# An antibody Fv against a clostridial phosphopantetheine attachment domain

The target's only tyrosine stood at one side of the binding site, a helical turn from a lysine. The target was a phosphopantetheine attachment site domain from Clostridium saccharoperbutylacetonicum, and the binder was an antibody Fv.

Target sequence: MKKILNEIIDYLSKVLTAEKIQEDTQLIEENMLDSLGIVSLLTFIETTFGIDLADDDFDINNFSSPLKIAELIHEHSVEMEK

Starting binder: VH: EVQLVQSGAEVKKPGASVKVSCKASGYTFTYYLMHWVRQAPGQGLEWMGRISPRNGKTNYAQKFQGRVTMTRDTSISTAYMELSRLRSDDTAVYYCARIHQGYWGQGTLVTVSS VL: QSVLTQPPSVSEAPRQRVTISCSGSSSNIGVALVHWYQQLPGKAPKLLIYYDDERPAGVSDRFSGSKSGTSASLAISGLQSEDEADYYCAAVDLSLRAWVFGGGTKLTVL

Predicted structure:
Amino acid sequence: MKKILNEIIDYLSKVLTAEKIQEDTQLIEENMLDSLGIVSLLTFIETTFGIDLADDDFDINNFSSPLKIAELIHEHSVEMEK
Amino acid sequence: EVQLVQSGAEVKKPGASVKVSCKASGYTFTYYLMHWVRQAPGQGLEWMGRISPRNGKTNYAQKFQGRVTMTRDTSISTAYMELSRLRSDDTAVYYCARIHQGYWGQGTLVTVSS
Amino acid sequence: QSVLTQPPSVSEAPRQRVTISCSGSSSNIGVALVHWYQQLPGKAPKLLIYYDDERPAGVSDRFSGSKSGTSASLAISGLQSEDEADYYCAAVDLSLRAWVFGGGTKLTVL
Repeated sequence: MKKILNEIIDYLSKVLTAEKIQEDTQLIEENMLDSLGIVSLLTFIETTFGIDLADDDFDINNFSSPLKIAELIHEHSVEMEK
Repeated sequence: EVQLVQSGAEVKKPGASVKVSCKASGYTFTYYLMHWVRQAPGQGLEWMGRISPRNGKTNYAQKFQGRVTMTRDTSISTAYMELSRLRSDDTAVYYCARIHQGYWGQGTLVTVSS
Repeated sequence: QSVLTQPPSVSEAPRQRVTISCSGSSSNIGVALVHWYQQLPGKAPKLLIYYDDERPAGVSDRFSGSKSGTSASLAISGLQSEDEADYYCAAVDLSLRAWVFGGGTKLTVL
């Protein structure tokens, strides 16, 4: 989970201008991503992690911060081990 | 550290199938997609497709649709790529990879002799 | 055949500087981060540059990346014989929802 979080922070730090991105940065509430930025983020998640965004109904609140995104990826990944 | 260790070289006749394995270690296998990329002799890298180890869902490049099957066994952290109806232009080194992070297997040479 | 376009080969004298271009489109390089891979003969690709211009630990600062619009560039300064390799650019394509590669560039140090 910590490695996933760091990868999300690293990605967002690069695509967003110079803002200090932390685990609790409010991506949606602070309007930090335009529509292309959102599609780019979702495509990055889809092509890197085992998340099928078309198959799973994701609440926009799951993308509210880097921590929420990392939690989504972690929870989605470990549920299949049961 | 992260390692991707692939099965050994294969020699096949036209019309046969080949199945290459990729054993992952040093990370949580179900967190990341596994990609397969091939490289014919003297040629560039060609993306073949990817598999989600979590649920086994696949996405294949259109060129390989109908001939490639990607699978995995999560109990041994191993991904597989099978290519059927082989022909001489399938001779290549086949890699498994986590492309985003730069982790690649050592490659598996598959030679299809005419 | 490759979605990203690279020159097939480049050459330059030792200790000089060379650049390798990578031309893409608005569906890949224009909106996604670019990686560069070095491939020595008989070896798997090695990540050289990620996220347009970042170097992994252990990669010499003689290697640098840049991006402008839908094109990216890899620069190698202080050329050495051990830099002779194939170099590939790579990016995610939003239209294909997949990784795409350049055709590769063979670097010769003369």

Nothing was assayed; all structures and effects on binding were model predictions. Binder residues are marked VH or VL and numbered sequentially along each chain, not by an antibody scheme; unmarked residues are the target's. Each candidate was compared with the incumbent, the best design up to that point.

## 1. VL A98G

This mutation removed a CDR-L3 methyl group that grazed T47. According to the prediction, it made the binder worse at holding the target. Glycine kept no steady contact and may have loosened the loop.

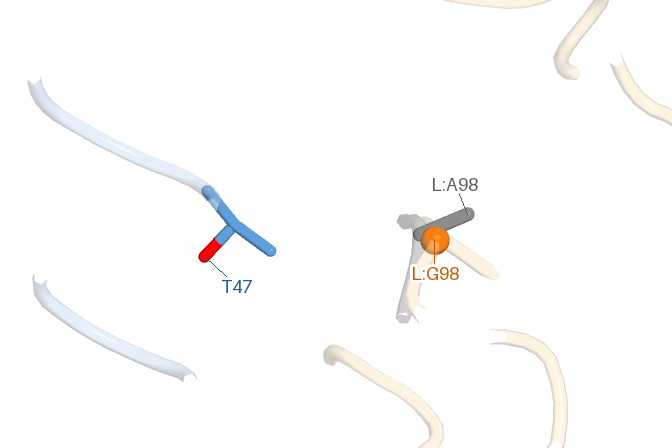
VL A98G beside T47, with the old side chain gray, the new one orange and target residues blue. Here and below, any dashes link polar atoms that lie close in one sampled model; the text follows the consensus of the predictions, so the two can differ.

## 2. VH H100N

The CDR-H3 histidine rested against F44 and T48. Changing it to asparagine boosted predicted affinity, and this candidate became the incumbent. Asparagine only brushed those residues, and the VH Q101 hydrogen bond to E7 disappeared. The contacts did not explain the gain, though a smaller side chain may have fitted more easily.

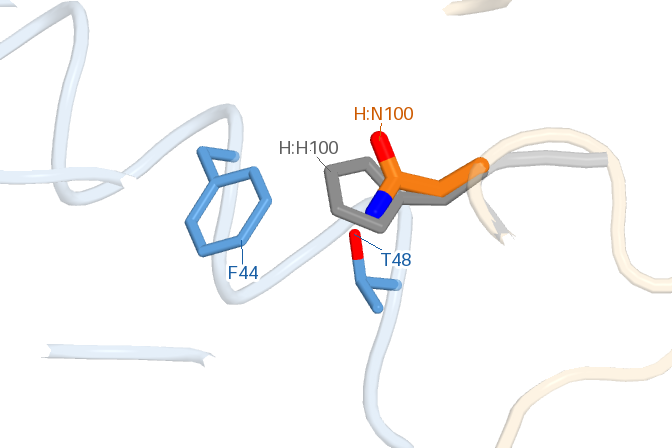
VH H100N with F44 and T48.

## 3. VH S52Y

Tyrosine replaced a CDR-H2 serine that just reached G50. The computed verdict was inconsequential, so the serine stayed. The ring lay against G50, I51 and D52, and its hydroxyl bonded to the E46 backbone, while VH L33 lost G50. More contact brought no clear benefit.

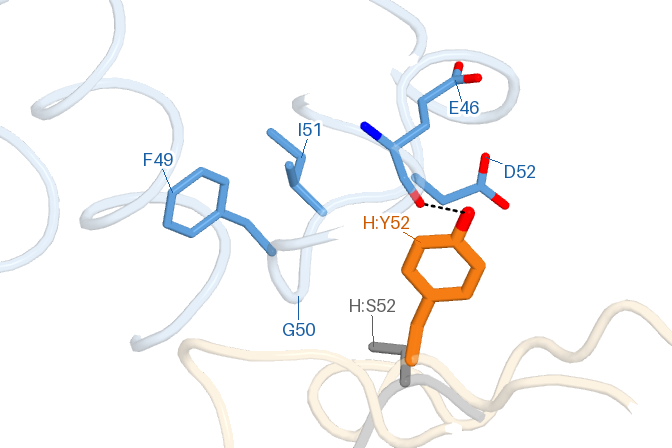
VH S52Y with E46 and the stretch from F49 to D52.

## 4. VL L33I

The CDR-L1 leucine nestled against Y11, K14 and V15. With isoleucine, the binder was predicted to be far worse at holding the target. No reliable pose emerged. Since the two are isomers, the patch probably depended on side-chain shape as well as hydrophobicity.

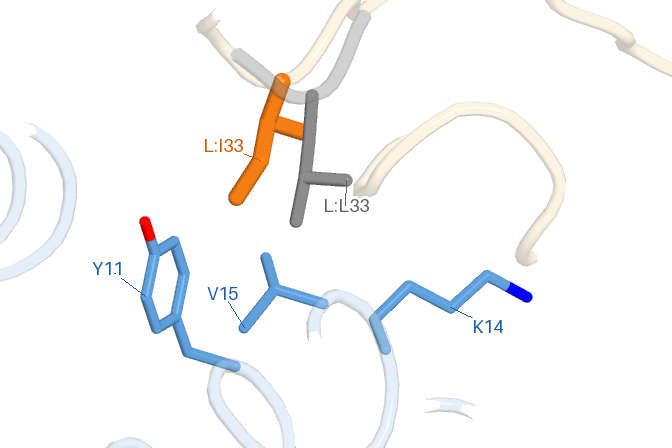
VL L33I overlaid on the incumbent's pose, with Y11, K14 and V15.

## 5. VL V92A

This mutation trimmed a CDR-L3 valine that leaned on T47. It severely compromised predicted affinity, and the complex could not be modelled with confidence. Losing two methyl groups plausibly left a gap against the target helix.

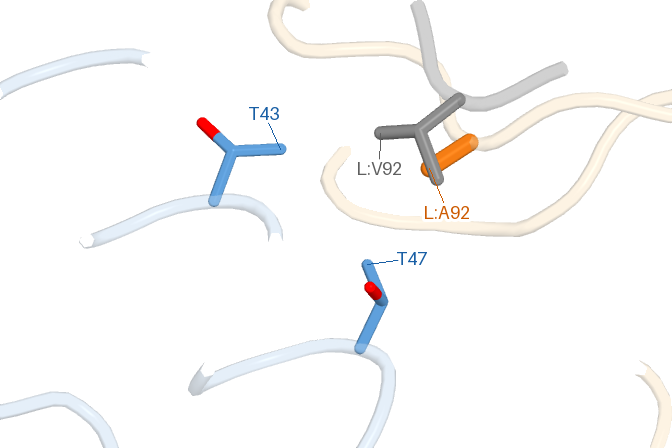
VL V92A with T43 and T47.

## 6. VL L33Q

Glutamine took the place of the leucine on Y11, K14 and V15. The modelled verdict was strongly detrimental, with no trustworthy pose. A polar amide was probably a poor partner for an aromatic ring, a valine and the hydrocarbon stem of a lysine.

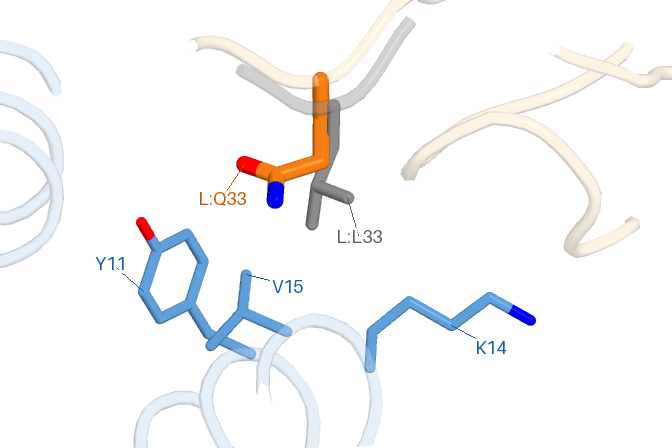
VL L33Q overlaid on the incumbent's pose, with Y11, K14 and V15.

## 7. VL L33S

The same leucine, covering Y11, K14 and V15, was shortened to serine. According to the prediction, the binder held the target far less well. Its placement was uncertain; serine presumably lacked both the reach and the nonpolar surface to cover the patch.

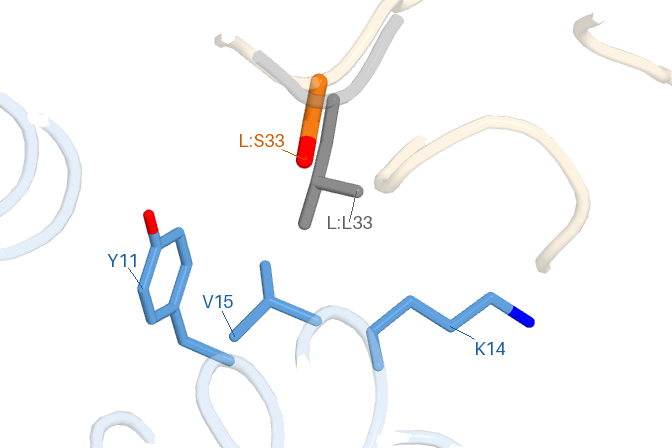
VL L33S overlaid on the incumbent's pose, with Y11, K14 and V15.

## 8. VH R54I

In the incumbent, this CDR-H2 arginine hydrogen-bonded to the H76 backbone and lay along H76, S77 and M80. The mutation to isoleucine raised predicted affinity and was carried forward. Isoleucine packed against G50 and S77. VH S52 settled onto G50, and VH Y31 and VH T30 gained hydrogen bonds to the backbones of G50 and S77 respectively, although VH K57 lost its salt bridge to D55. A compact, uncharged side chain may have let both loops seat more closely.

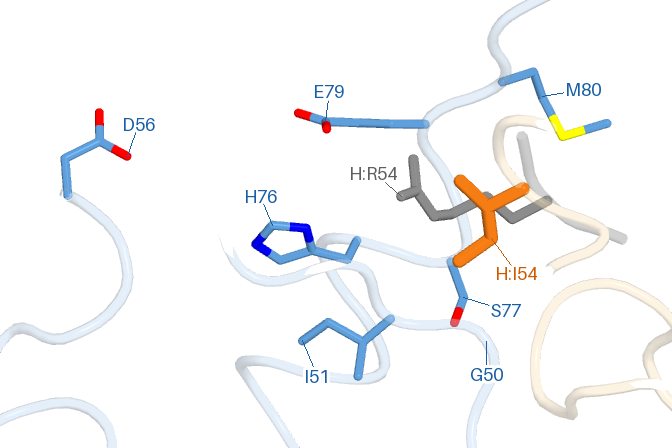
VH R54I with G50, H76, S77, M80 and nearby residues.

## 9. VL D53N

Asparagine replaced a CDR-L2 aspartate that formed a salt bridge with K14. The computed verdict was detrimental. A neutral hydrogen bond to K14 remained, suggesting that the charge itself had mattered.

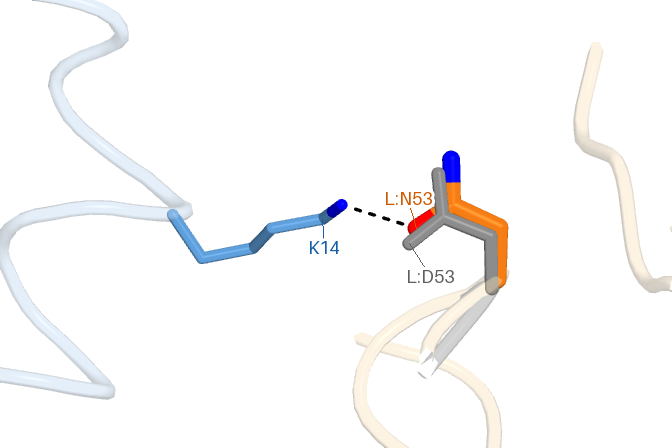
VL D53N with K14.

## 10. VL Y51R

This CDR-L2 tyrosine spread across D10, Y11 and K14. With arginine there, the predicted hold on the target was much weaker. No dependable pose was found. The mutation probably sacrificed flat aromatic packing while putting a positive charge beside K14.

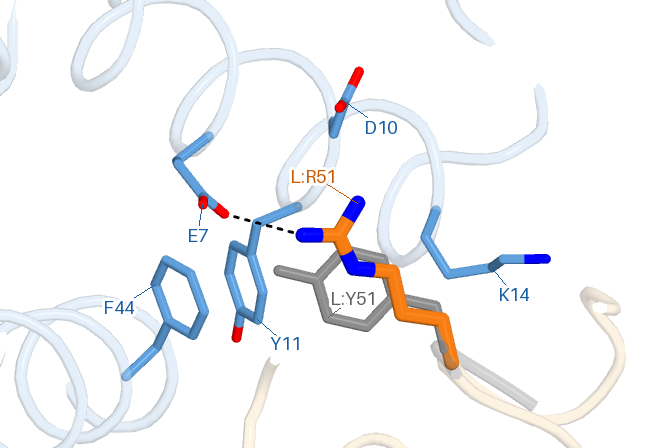
VL Y51R with D10, Y11, K14 and nearby residues.

## 11. VH I54K

Lysine replaced the isoleucine sitting on G50 and S77. The mutation sharply compromised modelled affinity. Lysine bonded to the H76 backbone and stretched along H76, S77, E79 and M80, but VH Y31 and VH S52 lost their hold on G50. As with arginine, a long cationic chain seemed to favor the terminal helix at the expense of the G50 loop.

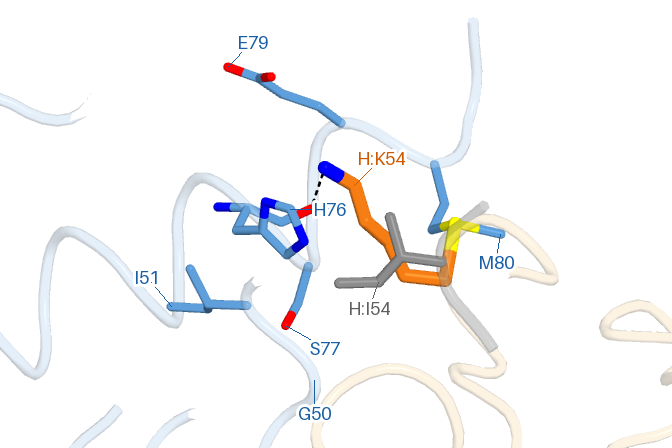
VH I54K with G50, H76, S77, E79 and M80.

## 12. VH L33I

Isoleucine replaced a CDR-H1 leucine that touched T47, T48, F49 and G50 and made a backbone-to-backbone hydrogen bond with T48. The predicted verdict was beneficial, making this the new incumbent. Isoleucine kept that bond and packed only on T47 and T48. VH H35 gained packing on T47, and VH P53 took over from VH S52 against G50. Branching nearer the backbone may have helped these neighbors settle.

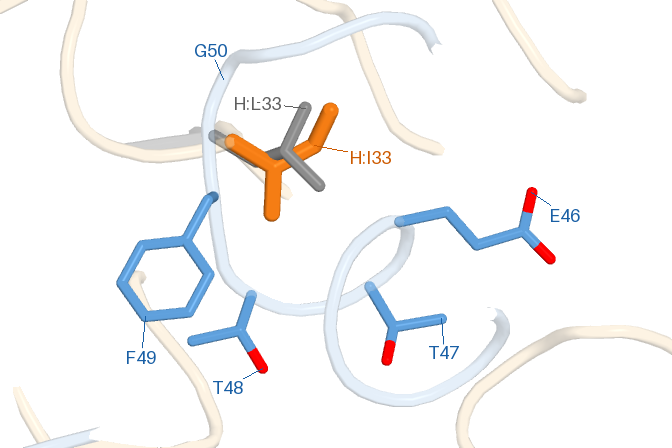
VH L33I with the stretch from E46 to G50.

## 13. VH I33K

The isoleucine on T47 and T48, backbone-bonded to the latter, became lysine. According to the prediction, this left the binder far worse at holding the target. No credible pose resulted, probably because a charge was costly to bury where both leucine and isoleucine had fitted.

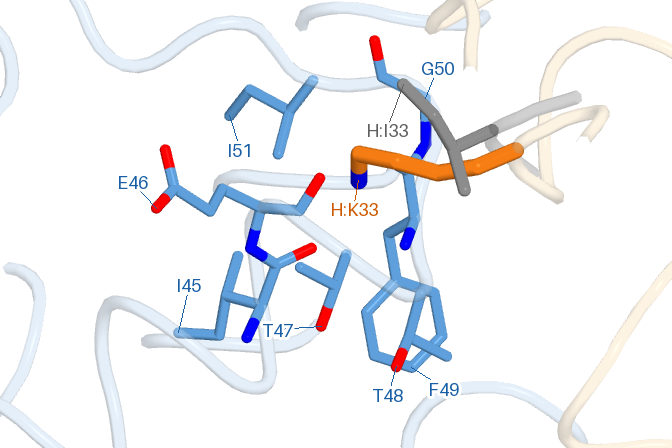
VH I33K overlaid on the incumbent's pose, with the stretch from I45 to I51.

## 14. VH Q101G

This CDR-H3 glutamine by then only skimmed E7 and T48. Mutating it to glycine spared predicted affinity, and the incumbent stood. Glycine made no lasting contact, so the glutamine had apparently contributed little.

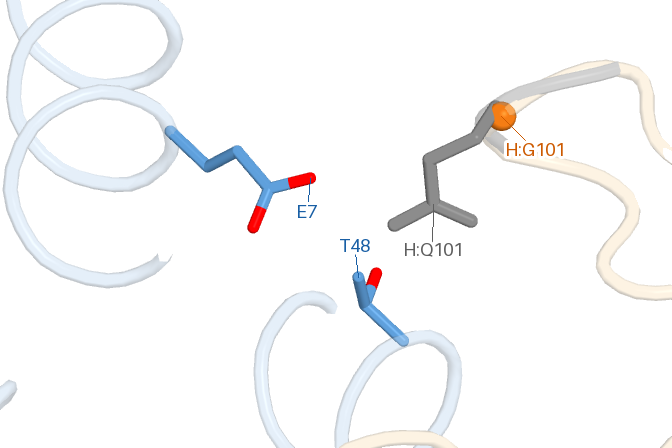
VH Q101G with E7 and T48.

## 15. VL W99S

Serine replaced a CDR-L3 tryptophan in marginal contact with T47. The computed verdict was heavily detrimental. Serine had no stable target contact. VH T30 lost its packing on S77, and VH P53 and VH I54 lost theirs on G50, although VH S52 regained G50 and VH N100 bonded to T48. Such distant shifts suggested that the tryptophan braced the pairing of VH and VL.

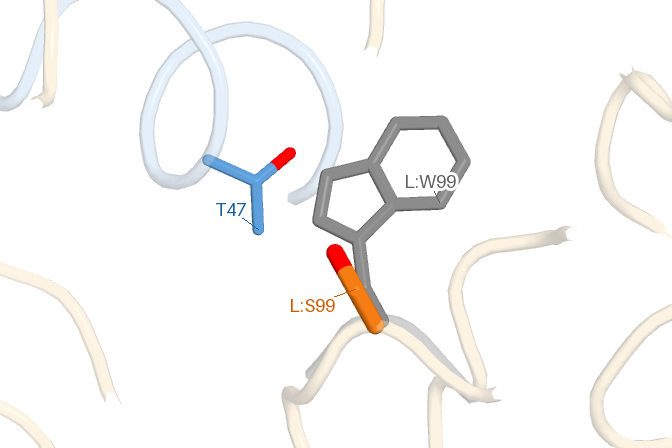
VL W99S with T47.

## 16. VH N100T

The CDR-H3 asparagine, which now packed against T48, became threonine. The binder was predicted to be no better or worse at holding the target, and asparagine was retained. Threonine kept the packing and added a hydrogen bond to T48. Modest size seemed to count for more here than that extra bond.

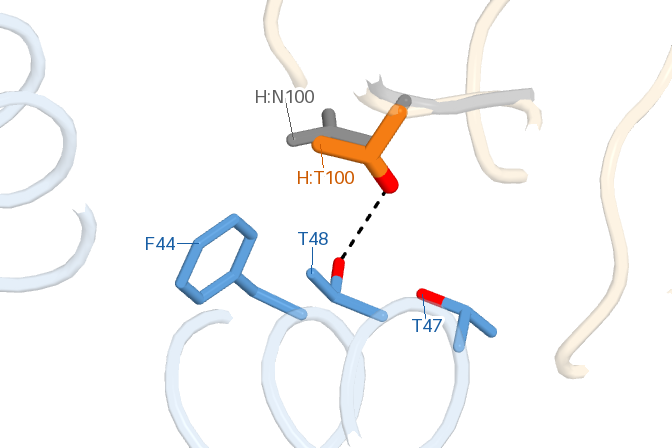
VH N100T with F44, T47 and T48.

## 17. VL L33H

Histidine replaced the CDR-L1 leucine against Y11, K14 and V15. The mutation greatly compromised predicted affinity. Histidine hydrogen-bonded to Y11 and packed on Y11 and V15, but no longer on K14. Across the interface, VH T30 lost its grip on S77, while VH Y31, VH Y32 and VH I33 picked up contacts with M1, T48 and F49 respectively. The rigid polar ring probably shifted the whole binder.

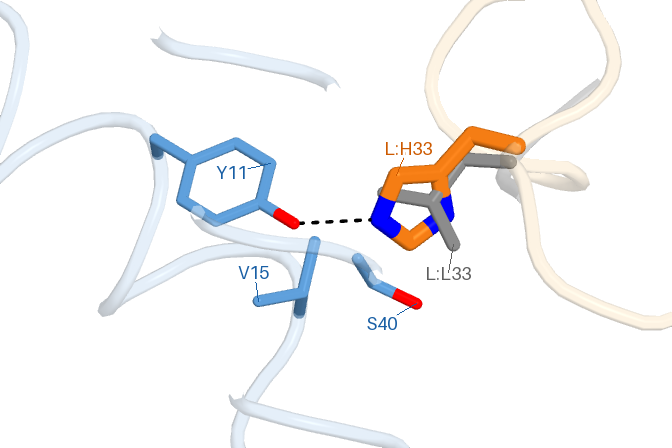
VL L33H with Y11, V15 and S40, the incumbent overlaid on the candidate's pose.

## What the target wanted

The best design carried VH H100N, VH R54I and VH L33I, with VL unchanged. Its predicted binding was far better than that of the starting design, and its interface was modelled with confidence.

Final binder: VH: EVQLVQSGAEVKKPGASVKVSCKASGYTFTYYIMHWVRQAPGQGLEWMGRISPINGKTNYAQKFQGRVTMTRDTSISTAYMELSRLRSDDTAVYYCARINQGYWGQGTLVTVSS VL: QSVLTQPPSVSEAPRQRVTISCSGSSSNIGVALVHWYQQLPGKAPKLLIYYDDERPAGVSDRFSGSKSGTSASLAISGLQSEDEADYYCAAVDLSLRAWVFGGGTKLTVL

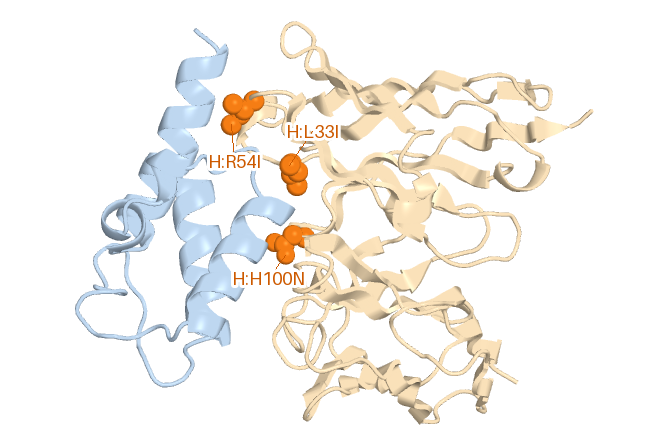
The final complex, with the target pale blue, the binder pale orange and the mutated side chains as orange spheres.

Around Y11 and K14, the predictions favored leucine at VL 33, an aromatic ring at VL 51 and a negative charge at VL 53. At T47 and T48 they favored nonpolar branched residues, valine at VL 92 and isoleucine at VH 33, with a small polar residue at VH 100. Near G50 they preferred isoleucine at VH 54, alongside backbone hydrogen bonds from neighboring residues. The salt bridges from VH R50 and VL R97 to E46, VH K57 to D52 and VL E54 to K14 were present in both the starting and final models but were never tested directly.

The predictions argued against lysine at VH 33, long cationic chains at VH 54, arginine at VL 51 and every substitute tried at VL 33, even isoleucine. They also disfavored shrinking VL V92, VL A98 or VL W99, although the latter two scarcely met the target. VH 52 and VH 101 each tolerated a large change in size. Overall, the predictions favored close fit and well-supported loops over additional contacts.